Shaping a nanobody against an FeS cluster biogenesis protein

How does a binder cover a surface where greasy side chains lie among amides and charges? Burying hydrocarbon is generally favorable, but a polar group stripped of water needs a new partner. That is the problem at this site, a patch of helix, loops and strands on an FeS cluster biogenesis domain-containing protein from Bacilli.

The target sequence: MELTFSDAVIQKLNHYLKADTKIVLDFDDGVGPFSDAATCTLDASFNLDFVRPDQLTDEFNDTIKSNLGTVYVKKYSKDQMNPKMVMELNPKNLTYVLKGDSGILDENVQVINLQNQ

The starting binder, a nanobody (VHH): QVQLVETGGGLVQTGGSLRLSCKASGRPLSLFVMGWFRQAPGKERDFVAKISRDGSSTTYADSVKGRFTISRDNASNMVYLLMNNLKPEDTAVYYCAATYLIEADLTGVEDWQYWGQGTQVTVSS

The predicted pose of the binder on its target:
């Protein structure tokens, strides 16, 4: 399983990329006992998180390969992924798009830099 | 694809200086951590220096610290290695290399994804 970040994405995110940065692709399905009822549309989404090594918890128990190095994931979230994926930048609105073998997996991936916490 | 082409090698006497240049084409240099490696006759390709994507951080092999300076100009897609106080043991083919990886070490050849053809540096006694 492979994730390729496009040149445009890398250039936009470059200032988050430190020598010790860990990359997390987190699937958030938004469903649970504390979810807002108005969001019960099953609009699952991916977050792309940039974290320090000490912020990486045991729940991120699997990995995928990328051109930036290791990407940490929750093992069960691989069911929502494809064997080959690309992260691209929408040139019209500059949103992050996750694409797989079958098409778009998420049109608006939220990118979060947590390293300054 | 990125292509890397080294220039500036040659013959120099002990104590002399050379500046190597590496021109990248095909893709912006700012995408990459850049580095220099060298391969002396009969030896493996060894790490010399690396520089972060924005140029703010540099790392050197112990054998060249204080004598060599790596720098980059992302606007012109160029990387440089200024080599001062050259010694016969610096004789090698010098390679420019590029990687996307964000790992802290990056001293192994396996970590580098794109390579130049190399330029010969010969330091005479």
């Amino acid at each position: 399983m492979e994730l390729t970040f496009s040149d445009a994405v890398i250039q936009k995110l470059n200032h988050y990329l430190k020598a010790d940065t860990k990359i997390v692709l987190d699937f958030d399905d938004g469903v649970g006992p504390f979810s807002d009822a108005a969001t019960c549309t099953l609009d699952a989404s991916f977050n792309l998180d940039f974290v320090r090594p000490d912020q990486l918890t045991d729940e991120f128990n699997d990995t995928i390969k990328s051109n930036l190095g290791t990407v940490y994931v929750k093992k069960y979230s691989k069911d929502q992924m494809n064997p080959k994926m690309v992260m691209e930048l929408n040139p019209k609105n500059l949103t992050y798009v996750l694409k797989g073998d079958s098409g778009i997996l998420d049109e608006n991936v939220q990118v979060i830099n947590l390293q300054n916490q | 694809q990125v292509q890397l082409v080294e220039t500036g090698g040659g013959l120099v006497q002990t104590g002399g200086s050379l500046r190597l240049s590496c021109k990248a084409s095909g893709r912006p240099l700012s995408l990459f951590v850049m580095g220099w490696f060298r391969q002396a006759p009969g030896k493996e390709r060894d790490f010399v220096a690396k520089i972060s994507r924005d140029g703010s951080s540099t790392t050197y092999a112990d054998s060249v610290k204080g004598r060599f300076t790596i720098s980059r100009d992302n606007a012109s897609n160029m990387v440089y290695l200024l080599m001062n106080n050259l010694k016969p043991e610096d004789t090698a083919v010098y390679y420019c290399a590029a990687t996307y990886l964000i790992e802290a070490d990056l001293t192994g050849v396996e970590d580098w994804q794109y390579w130049g053809q190399g330029t010969q540096v010969t330091v005479s006694s």

Every structure here is computed, and every verdict on binding comes from a prediction rather than a measurement. Residues are numbered sequentially along each chain, not by an antibody scheme.

At the outset, the binder's R27 and L31 in CDR1 and R53 in CDR2 meet the target's helix, while Y100 and I102 in CDR3 span the helix and the neighboring loops. Each variant is made from, and compared with, the current lead, initially the starting design.

Q: What does E103I do in the binder's CDR3?

A: Predicted affinity falls sharply, and the edit is dropped. The glutamate only grazes target A19 and T70, yet with isoleucine the binder cannot be placed reliably. Such light contacts do not explain the loss, though the position may prefer a polar group.

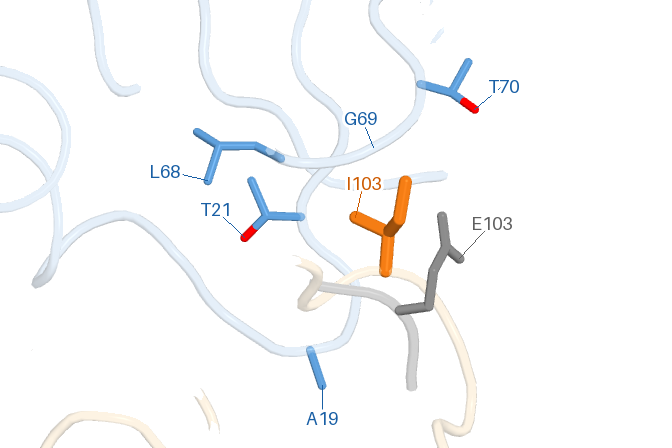
E103I laid onto the earlier pose, with the old side chain in gray, the new one in orange and target A19, T21, L68, G69 and T70 in blue. Dashes in these pictures mark polar contacts in a single prediction; the text counts only contacts that most of the models share.

Q: How does L31H in CDR1 fare?

A: It ranks far worse, so leucine stays. Leucine rests against the target's helical D7, I10 and Q11, whereas the histidine variant has no dependable binding geometry. A flat, polar ring is probably a poor substitute for aliphatic carbon beside I10.

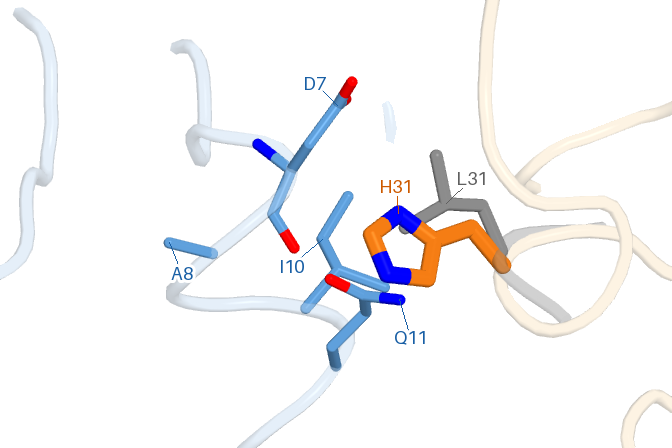
L31H overlaid on the earlier pose, beside target D7, A8, I10 and Q11.

Q: What about E103L in CDR3?

A: This edit is predicted to destabilize the complex greatly and is set aside. The glutamate's faint contacts with target A19 and T70 give way to an uncertain pose. Since leucine and isoleucine fare alike, lost charge or polarity is a likelier cause than branching.

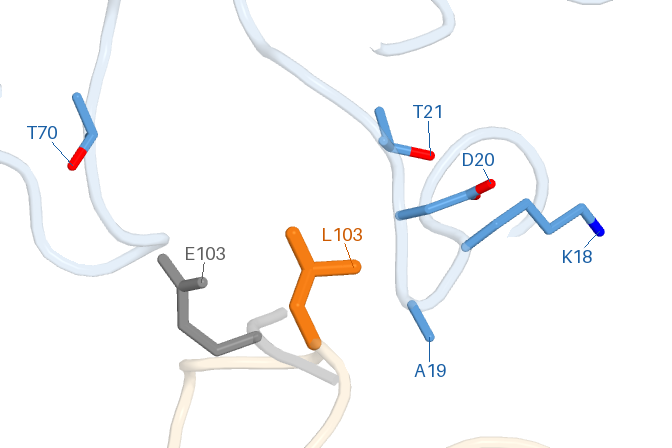
E103L overlaid on the earlier pose, near target K18, A19, D20, T21 and T70.

Q: What follows from P28A in CDR1?

A: Predicted affinity is essentially unchanged, and the current lead keeps proline. Both side chains just brush target Q11, which suggests that the proline ring is dispensable in this design.

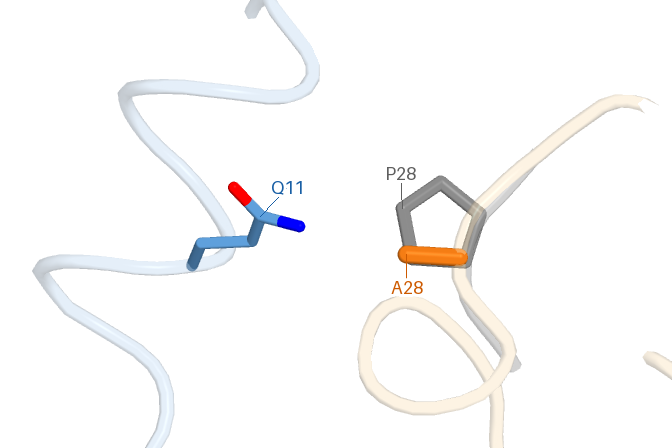
P28A next to target Q11.

Q: How does the complex respond to Y100Q in CDR3?

A: Predicted affinity rises, and this variant becomes the current lead. Tyrosine hydrogen-bonds to target D7 and lies against I10 and N67, while glutamine only skims those residues and L68. Lighter contact does not explain a gain, but the bulky ring may cost more to accommodate than its interactions repay.

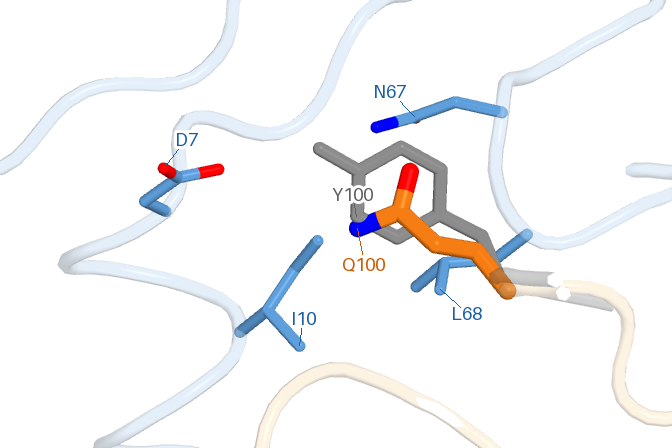
Y100Q among target D7, I10, N67 and L68.

Q: What is the effect of L31I in CDR1?

A: It is predicted to improve binding and joins Y100Q in the current lead. Isoleucine covers the same target residues as leucine: D7, I10 and Q11. The contacts leave the gain unexplained, although branching nearer the backbone may fit the helix more snugly while keeping the position aliphatic.

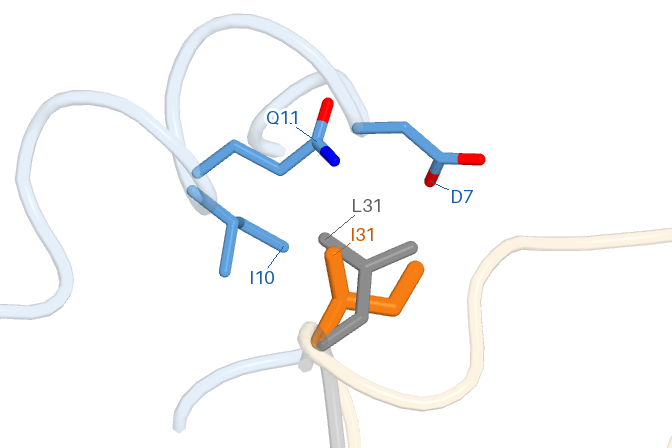
L31I against target D7, I10 and Q11.

Q: What happens with I102L in CDR3?

A: The variant ranks about the same, and isoleucine is retained. Both residues contact target L17 and I23 and form a backbone hydrogen bond with L68, but leucine leans on L68 in place of T21. The backbone bond between binder A104 and target A19 is lost, at little apparent cost. Either aliphatic shape seems to suit this greasy patch.

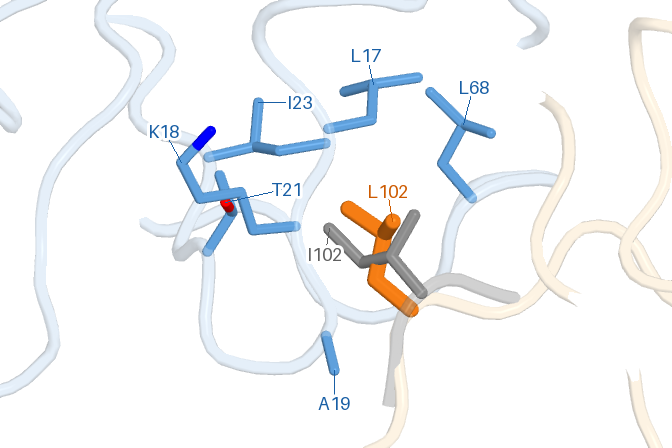
I102L with target L17, K18, A19, T21, I23 and L68.

Q: How does P28R in CDR1 compare?

A: It is predicted to impair binding severely and is discarded. In the current lead, proline sits against target Q11, while the arginine variant yields no trustworthy arrangement. Given that alanine is tolerated, the trouble is plausibly arginine's length or charge.

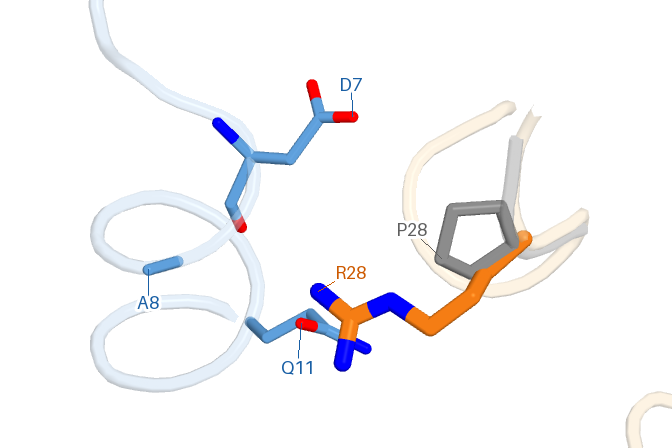
P28R overlaid on the earlier pose, near target D7, A8 and Q11.

Q: What comes of E103D in CDR3?

A: Predicted affinity holds roughly steady, so glutamate remains. Glutamate grazes target A19, while aspartate lightly meets A19, K22, L68, G69 and T70. Binder A104 again loses its backbone bond to target A19. Set beside the hydrophobic edits here, this suggests that an acidic or polar tip matters more than reach.

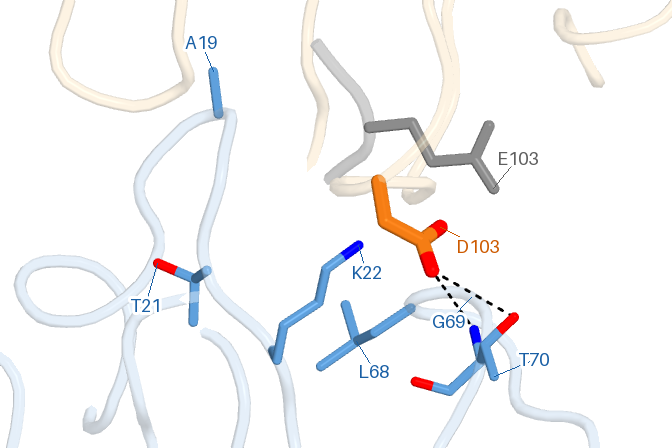
E103D with target A19, T21, K22, L68, G69 and T70.

Q: What does R53L do in CDR2?

A: It is predicted to stabilize the complex and is carried into the current lead. Arginine lies against target N14, and leucine keeps that contact while adding the hydrophobic L17. Its neighbors engage too: binder D54 settles against target H15 and forms a salt bridge with K18, to which binder S56 also hydrogen-bonds. A compact, neutral side chain may let the loop approach that positively charged lysine.

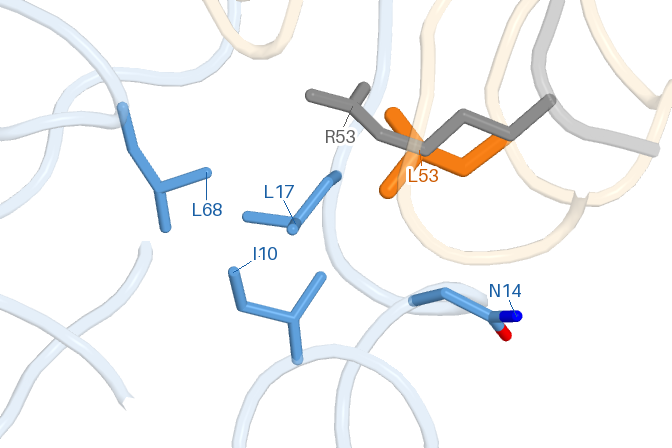
R53L among target I10, N14, L17 and L68.

Q: How does Q100Y, which restores the starting residue in CDR3, fare?

A: It ranks far worse, and glutamine stays. Where glutamine only skims the target, tyrosine regains its hydrogen bond to D7 and presses on I10, N67 and L68. The contacts cannot account for this result, but its direction agrees with Y100Q: closer contact need not mean better predicted binding.

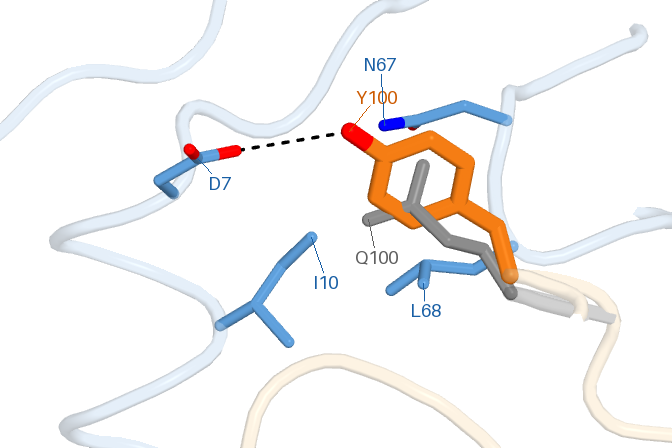
Q100Y beside target D7, I10, N67 and L68.

Q: What about I102E in CDR3?

A: Predicted affinity falls steeply, and the edit is not kept. Isoleucine nestles against target L17, T21 and I23 with its backbone bonded to L68, whereas the glutamate variant has no reliable pose. Burying a carboxylate is probably too costly in a patch that accepts both isoleucine and leucine.

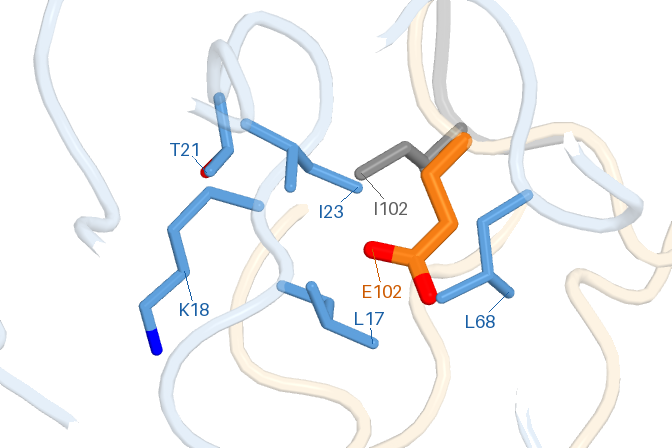
I102E overlaid on the earlier pose, with target L17, K18, T21, I23 and L68.

Q: What is the result of Q100F in CDR3?

A: The edit is predicted to destabilize the complex strongly, leaving the current lead as it is. Glutamine's glancing contacts with target D7, I10, N67 and L68 give way to an interface too uncertain to interpret. Phenylalanine lacks tyrosine's hydroxyl, so their shared aromatic bulk is the likely liability.

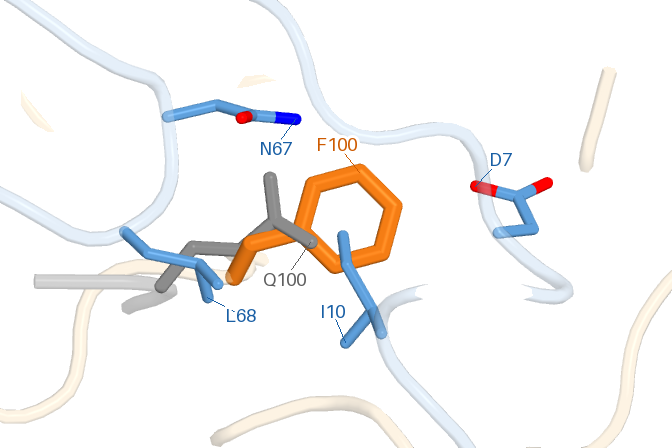
Q100F overlaid on the earlier pose, near target D7, I10, N67 and L68.

Q: How does the complex respond to L53K in CDR2?

A: A large fall in predicted affinity follows, so leucine is retained. Leucine fits against target N14 and L17, while lysine merely brushes them and L68. Binder D54 loses its contacts with target H15 and K18, and binder S56 loses its bond to K18. With both arginine and lysine trailing leucine, a long cationic side chain appears ill suited here.

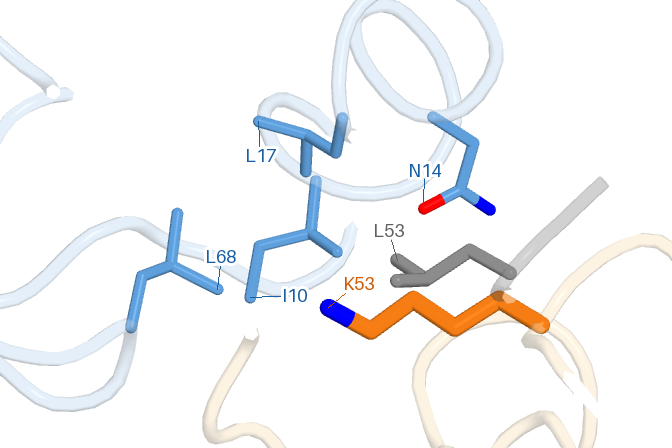
L53K among target I10, N14, L17 and L68.

Q: What happens with S30T in CDR1?

A: The variant ranks worse, and serine stays. The backbone hydrogen bond to target N14 survives, but binder P28 no longer rests against target Q11. Threonine's extra methyl group may nudge the loop out of position.

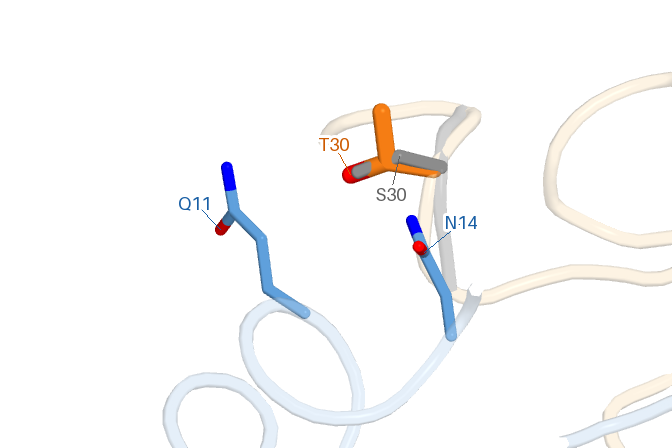
S30T near target Q11 and N14.

The best design overall carries L31I, R53L and Y100Q. It ranks far better than the start, and its interface is predicted with confidence.

Its sequence: QVQLVETGGGLVQTGGSLRLSCKASGRPLSIFVMGWFRQAPGKERDFVAKISLDGSSTTYADSVKGRFTISRDNASNMVYLLMNNLKPEDTAVYYCAATQLIEADLTGVEDWQYWGQGTQVTVSS

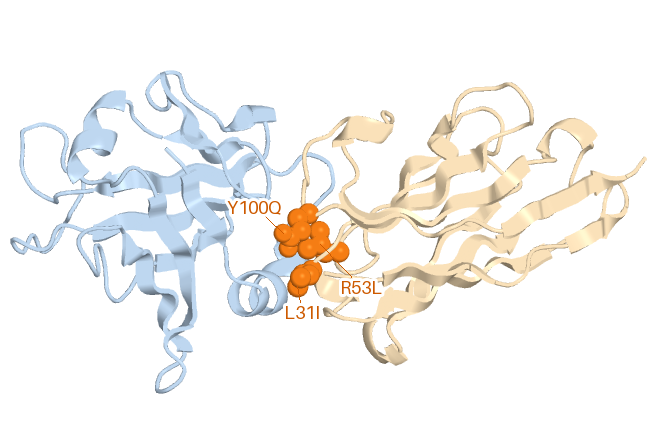
The whole final complex, with the target in pale blue, the binder in pale orange and the side chains changed by L31I, R53L and Y100Q as orange spheres.

For this target, the predictions favor aliphatic side chains at the heart of the binder's interface: isoleucine at 31 against the helix, leucine at 53 against target N14 and L17, and isoleucine or leucine at 102 against target L17 and I23. Polar links surround them. Binder R27 pairs with target D7, binder D54 and S56 engage target K18, and the backbones of binder S30, I102 and A104 bond to target N14, L68 and A19, respectively.

The predictions also favor a small residue at binder position 28, serine over threonine at 30, glutamine at 100, and an acid at 103, where the final design's glutamate hydrogen-bonds to target T70. They argue against arginine at 28, histidine at 31, positive charge at 53, aromatic rings at 100, negative charge at 102 and hydrophobic side chains at 103.